Scientist: A lysine sits among the many glutamines on a helical face of our target, prefoldin subunit 1 from Brachionus, where a nanobody is modelled.

The target sequence is MSTAVLHPNVDLELKKAFEDLQVKMLTNRNQMKVIGAQVDQLKRQIQHAKLTESELNQLEKSVPMYEGIGRMFVLSDKDKVMKNLDTKAKNYETKIQSLEKSKEYLEKSLKDSEQSLRELISVKQGKK

The starting nanobody is QVQLQESGGGLVQAGGSLRLSCAVSGSIFSGYGADWYRQAPGKQRELVASLNFIGGAAYADSVKGRFTITRDNAKNTVYLQMNSLKPEDTAVYYCHADVFVTPPSLTLGDYWGQGTQVTVSS

This is the structural model for those sequences.
Amino acid sequence: MSTAVLHPNVDLELKKAFEDLQVKMLTNRNQMKVIGAQVDQLKRQIQHAKLTESELNQLEKSVPMYEGIGRMFVLSDKDKVMKNLDTKAKNYETKIQSLEKSKEYLEKSLKDSEQSLRELISVKQGKK
Amino acid sequence: QVQLQESGGGLVQAGGSLRLSCAVSGSIFSGYGADWYRQAPGKQRELVASLNFIGGAAYADSVKGRFTITRDNAKNTVYLQMNSLKPEDTAVYYCHADVFVTPPSLTLGDYWGQGTQVTVSS
Repeated sequence: MSTAVLHPNVDLELKKAFEDLQVKMLTNRNQMKVIGAQVDQLKRQIQHAKLTESELNQLEKSVPMYEGIGRMFVLSDKDKVMKNLDTKAKNYETKIQSLEKSKEYLEKSLKDSEQSLRELISVKQGKK
Repeated sequence: QVQLQESGGGLVQAGGSLRLSCAVSGSIFSGYGADWYRQAPGKQRELVASLNFIGGAAYADSVKGRFTITRDNAKNTVYLQMNSLKPEDTAVYYCHADVFVTPPSLTLGDYWGQGTQVTVSS
């Protein structure tokens, strides 16, 4: 660069902005990775709940449930278990949708940051 | 381990407001989600509001526009601002934290507070 004329304070400000943007991009990438892991875990819990519901539903009439010493639980206890499983799956789906919406925001923020970084690199190398 | 302590419940007239607090203490490996659930007598515990680890919020349809979940990371405290309260909002409110631990366990860490009573009179 034969003719780059930058004030020393401007170079420092550009260096700081570049470093801040890189930290933001790394943070966004790490957050998206954590979101992915959380969504996968929630999906596994939903699948487990649905499989449990399917097994209980298929065997509900022929298999009484027991709890405690010498006591029997009737079909109404199975209905509570089935409803709790359905509610749990629904709550986890709500959490997944919130996480996926947040991931979309982070993806957009990352793309915007990548563009800003390319622009800062061009300024740091001098005007074209 | 993680411990949760709710406060701010009480008696309020319909149309009033309350702010619930949940102090979070103990060891947390990474970011956590925080939720508010409620349970009225004779009903299932239901999700009221959820805040994911990066600040995305979700609400039950029955409270949308009236309740707001927030977190103060410096105080490690989760809040539920409840406005325009109705008698139907009467319940025990529970703070809940999802702690997504690192390996070897990928299970949800379920942590619950003891609950705080909210009573809305007409």

Numbering runs sequentially along each chain, without an antibody scheme. How do the two meet?

Colleague: Every structure and binding effect here is a computed prediction, not a measurement. That lysine, target Lys95, forms salt bridges with binder Asp35 in CDR1 and Asp98 in CDR3. The binder's CDR2 spans target Gln31 to Gln38 and Ser98 to Ser102, while CDR3 reaches Gln38, Gln41 and Leu42.

Scientist: What is the predicted outcome of F53W in CDR2, with D98N and L106D in CDR3?

Colleague: A large reduction. Binder Phe53 lies against target Gln31, Val34, Ile35 and Gln38, Asp98 pairs with Lys95, and binder Leu106 hydrogen-bonds to Gln41 through its backbone. The variant has no reliable placement. A bulkier ring, a lost charge or an added one could each be responsible.

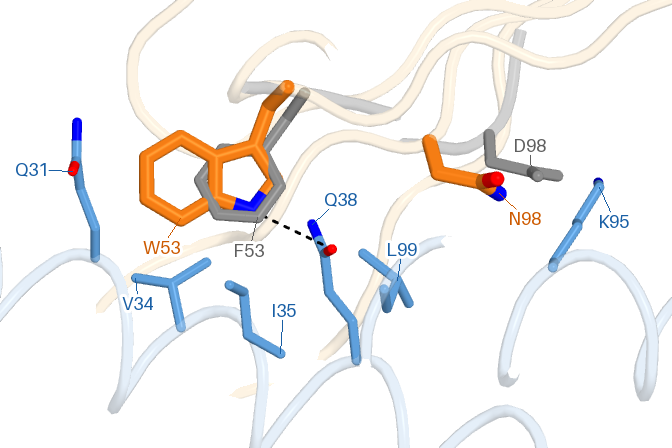
F53W and D98N near target Gln31, Val34, Ile35, Gln38, Lys95 and Leu99, with old side chains gray, new ones orange and target residues blue. Each close-up shows one of several predicted models, with close polar atoms joined by dashes; the text counts only contacts that most of the models share.

Scientist: Compared with the parent sequence, still our starting design, does L106G alone improve binding?

Colleague: Yes, predicted binding improves, and this becomes the parent sequence. The backbone bond to target Gln41 survives without the leucine side chain, and the binder shifts. Glycine's flexibility may let CDR3 settle more comfortably.

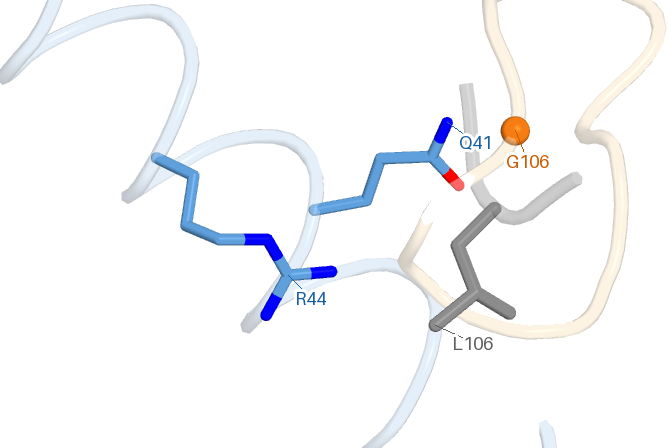
L106G beside target Gln41 and Arg44.

Scientist: Imagine a variant with I54V in CDR2 and F100Y in CDR3. How would its affinity compare?

Colleague: Far lower, by prediction. In the parent sequence, binder Ile54 touches target Gln31, Ser102 and Leu106, and binder Phe100 touches Gln38. No dependable arrangement emerges for the variant, so I cannot separate the lost methyl group from the added hydroxyl.

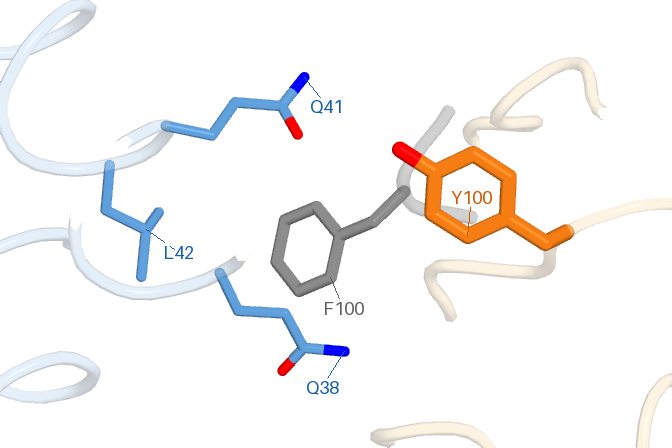
F100Y overlaid on the parent sequence's pose, near target Gln38, Gln41 and Leu42.

Scientist: What comes of F53P, with V99N and D110E in CDR3?

Colleague: A large predicted reduction. Binder Phe53 covers target Val34, Ile35, Gln38 and Leu99, whereas proline reaches only Gln38. The binder moves, bringing its Ile54 against target Ile35. Positions 99 and 110 make no steady contact before or after, so uncovering that hydrophobic patch is the likeliest cause, though it is not isolated.

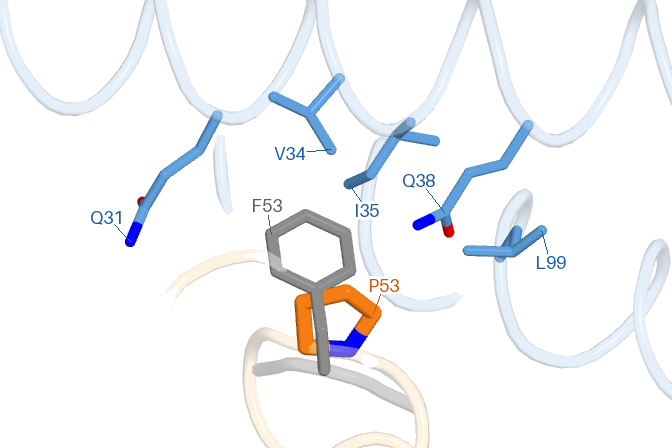
F53P among target Gln31, Val34, Ile35, Gln38 and Leu99.

Scientist: Do I54M and F100L improve on the parent sequence?

Colleague: No, modelled binding declines. Methionine loses isoleucine's contacts with target Gln31, Ser102 and Leu106, and leucine loses the ring's contact with Gln38. Both replacements remain hydrophobic, which suggests shape matters too.

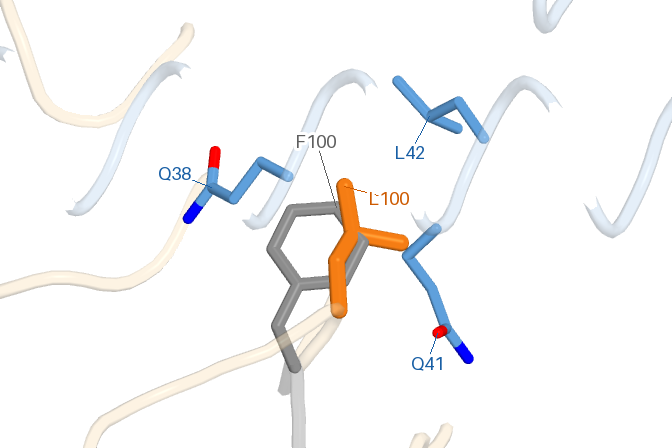
F100L near target Gln38, Gln41 and Leu42.

Scientist: Suppose we make A34V in CDR1, S50H in CDR2 and L108I in CDR3. How does affinity compare?

Colleague: It is predicted to be higher, and all three carry forward. Binder Ser50 only grazes target Lys95, but the longer histidine rests against it and hydrogen-bonds to Ser98. Binder Ile108 extends leucine's Gln41 contact to Leu42 and Gln45. Position 34 makes no steady contact either way. As the pose shifts, binder Asn52 gains a bond to the target Ser98 backbone, and the binder Thr107 backbone bonds to Gln41. No single replacement can claim the gain.

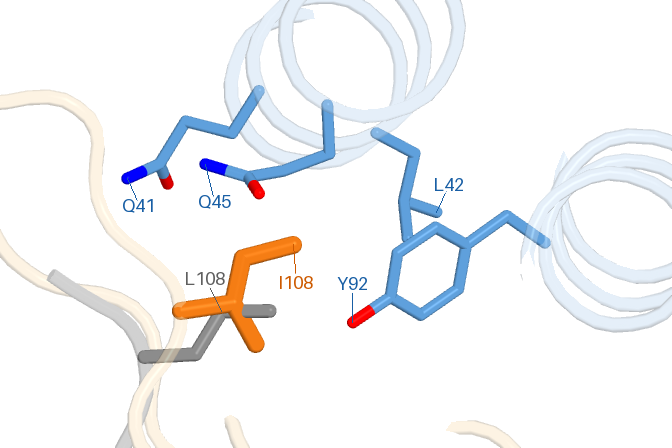
L108I beside target Gln41, Leu42, Gln45 and Tyr92.

Scientist: What is the outcome of H50S, F53P and I108P?

Colleague: A large predicted reduction, with no trustworthy model of the complex. The variant removes the histidine at target Lys95 and Ser98, the ring over Val34 and Ile35, and the isoleucine beside Leu42. Prolines also restrict the backbone and may distort both loops.

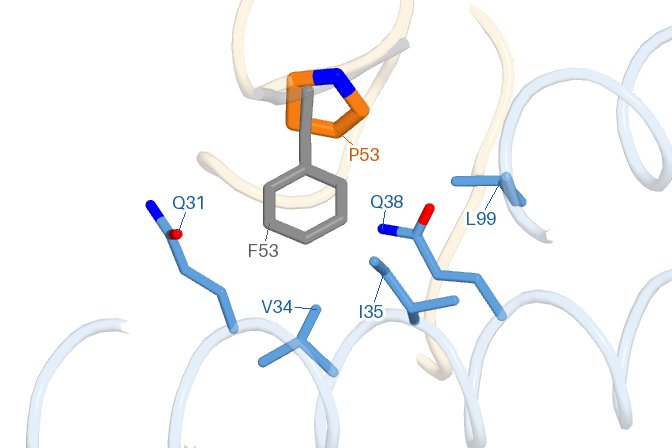
F53P overlaid on the parent sequence's pose, near target Gln31, Val34, Ile35, Gln38 and Leu99.

Scientist: Does F53I by itself improve binding?

Colleague: No, predicted binding falls sharply. Isoleucine keeps target Val34 but loses Ile35, Gln38 and Leu99. Hydrogen bonds vanish elsewhere too: binder Gly31 to Gln38, His50 to Ser98 and Thr107 to Gln41. I infer that phenylalanine's broad, flat ring seats the whole binder in a way a smaller branched chain cannot.

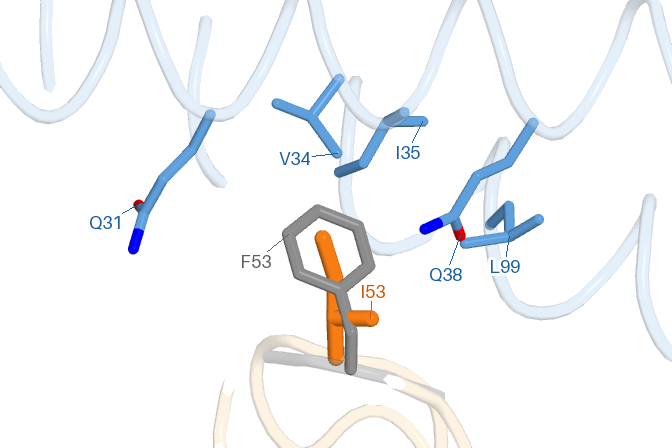
F53I among target Gln31, Val34, Ile35, Gln38 and Leu99.

Scientist: Picture a variant differing only by F100S. What of its affinity?

Colleague: Lower, in the prediction. Binder Phe100 now spans target Gln38, Gln41 and Leu42, while serine retains only Gln38. Binder Thr107 loses its bond to Gln41 and Ile108 leaves Leu42, despite a new contact between binder Ala58 and target Thr94. The ring probably braces neighboring CDR3 residues.

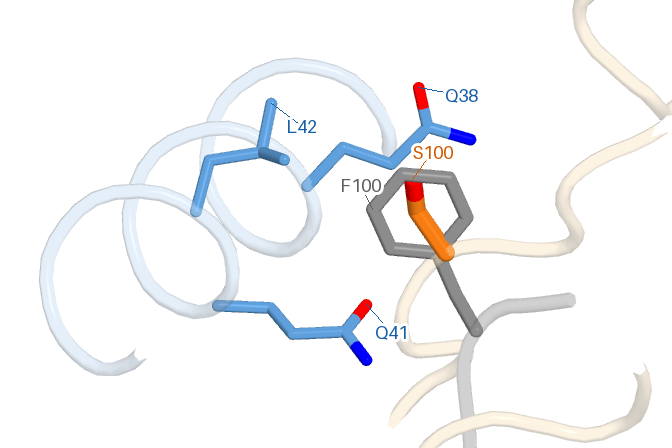
F100S near target Gln38, Gln41 and Leu42.

Scientist: What results from F100L, P103I and I108V, all in CDR3?

Colleague: A predicted reduction. Binder Leu100 keeps target Gln38 and Leu42 but misses Gln41, and Val108 keeps only Gln41. Binder Thr107 again loses its backbone bond, while position 103 has no steady contact in either form. The smaller side chains seem to underfill this surface.

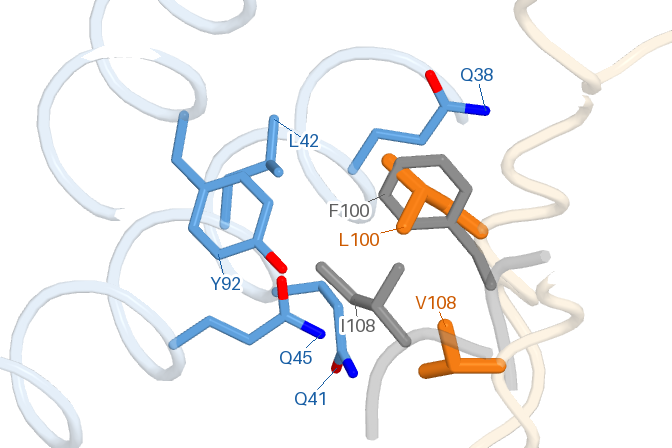
F100L and I108V beside target Gln38, Gln41, Leu42, Gln45 and Tyr92.

Scientist: Is binding improved by D35Y and I54H?

Colleague: No, it is predicted to decline greatly, and the binder finds no convincing position. Tyrosine cannot reproduce binder Asp35's salt bridge to target Lys95, and histidine puts a polar ring where isoleucine meets target Gln31, Ser102 and Leu106. Either could be costly.

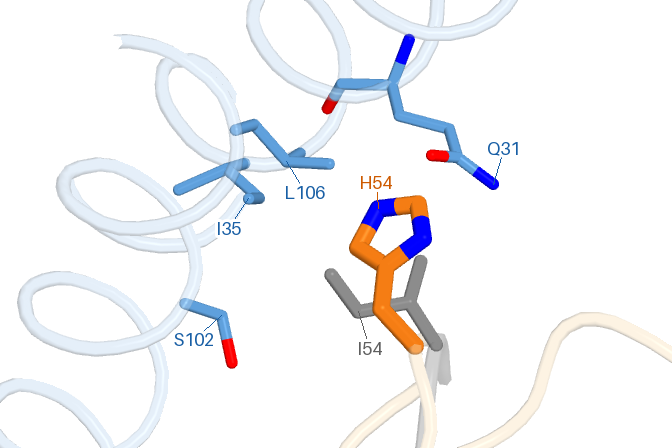
I54H overlaid on the parent sequence's pose, near target Gln31, Ile35, Ser102 and Leu106.

Scientist: Consider H50D with G106N and T107F. How would affinity compare?

Colleague: The expected affinity is lower. Aspartate might seem suited to target Lys95, yet it only brushes that residue and Ser98, losing histidine's hold. Binder Asn106 loses glycine's faint contacts, and Phe107 lacks threonine's backbone bond to Gln41. Binder Ile108 leaves Gln41 and Leu42, and Gly31 loses its bond to Gln38. A new contact between binder framework Gln44 and target Asn84 evidently does not compensate.

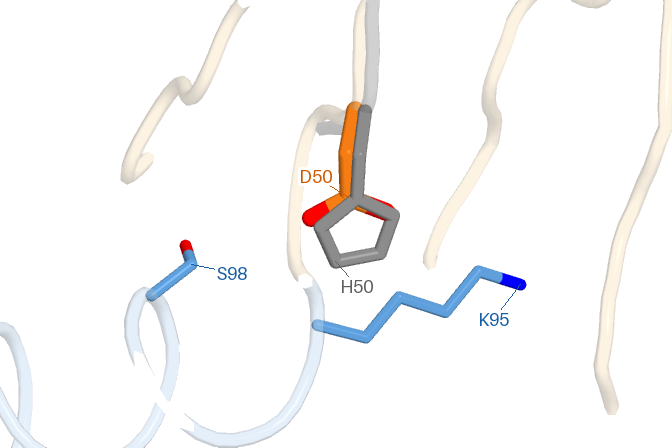
H50D beside target Lys95 and Ser98.

Scientist: What is the outcome of G31L in CDR1 with I54V?

Colleague: A predicted improvement, and both carry forward. Binder Leu31 keeps glycine's backbone bond to target Gln38, while Val54 retains target Gln31 but gives up Ser102 and Leu106. These contacts do not explain the gain. Valine's acceptability here does hint that F100Y was the earlier problem, although the parent sequence has since changed.

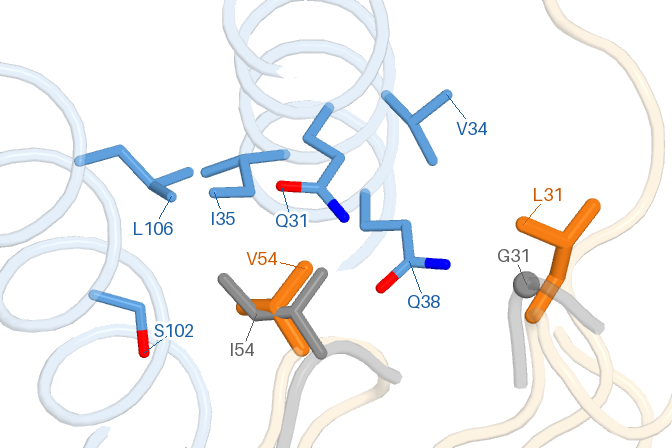
I54V and G31L near target Gln31, Val34, Ile35, Gln38, Ser102 and Leu106.

Scientist: Do G106S and I108T improve binding?

Colleague: No, computed binding declines. Binder Gly106 now bonds through its backbone to target Gln45, whereas serine only skims Gln41. Threonine, smaller and more polar than isoleucine, loses Gln41 and Leu42 and scarcely reaches Gln45. Bonds from binder Gln44 to target Thr87 and from the binder Val101 backbone to Gln41 also disappear.

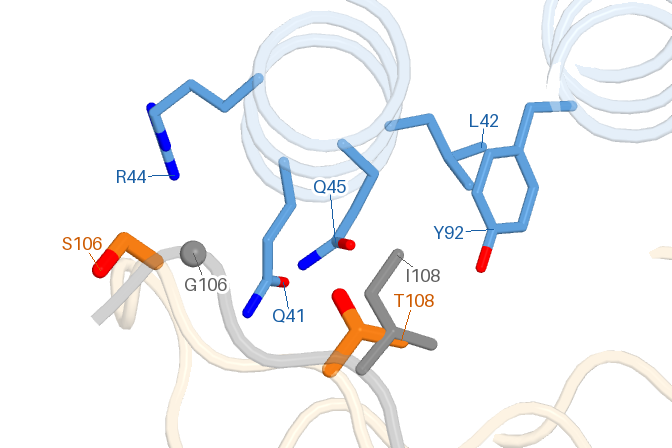
I108T and G106S near target Gln41, Leu42, Arg44, Gln45 and Tyr92.

Scientist: Imagine N52D in CDR2 with D98G. How would affinity compare?

Colleague: Far lower, by prediction, with no credible binding arrangement. Binder Asn52 hydrogen-bonds to target Ser98 and Ser102 and touches Leu99. Aspartate lacks its amide donor, while glycine at binder position 98 removes a salt bridge to Lys95. Either loss could matter.

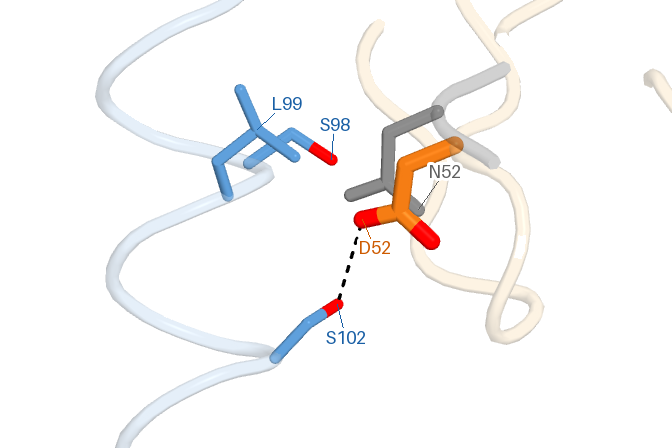
N52D beside target Ser98, Leu99 and Ser102.

Scientist: Which design comes out best overall?

Colleague: The one carrying G31L, A34V, S50H, I54V, L106G and L108I, which is predicted to bind far better than the start, with a confidently modelled interface.

Its sequence is QVQLQESGGGLVQAGGSLRLSCAVSGSIFSLYGVDWYRQAPGKQRELVAHLNFVGGAAYADSVKGRFTITRDNAKNTVYLQMNSLKPEDTAVYYCHADVFVTPPSGTIGDYWGQGTQVTVSS

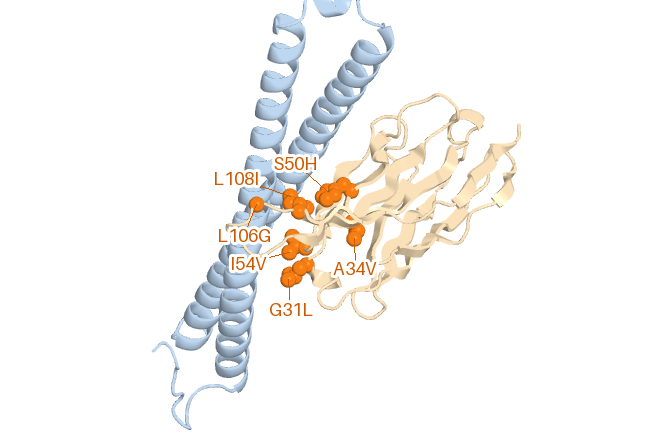
The final complex, with the target pale blue, the binder pale orange and side chains that differ from the start as orange spheres.

Scientist: So what does this target want from a binder?

Colleague: The predictions favor phenylalanine at binder position 53, over target Val34, Ile35 and Leu99, and at 100, across Gln38, Gln41 and Leu42. Single replacements support both, as they do glycine over leucine at 106. Combined replacements suggest keeping Asp35 and Asp98 for target Lys95, His50 and Asn52 for the serines, isoleucine at 108 beside Leu42, and a small branched hydrophobe at 54. Preserve the loop shapes that let the binder's backbone bond to target Gln38, Gln41 and Gln45. Avoid shrinking either phenylalanine, removing the acids around Lys95, or putting smaller or polar side chains at 108.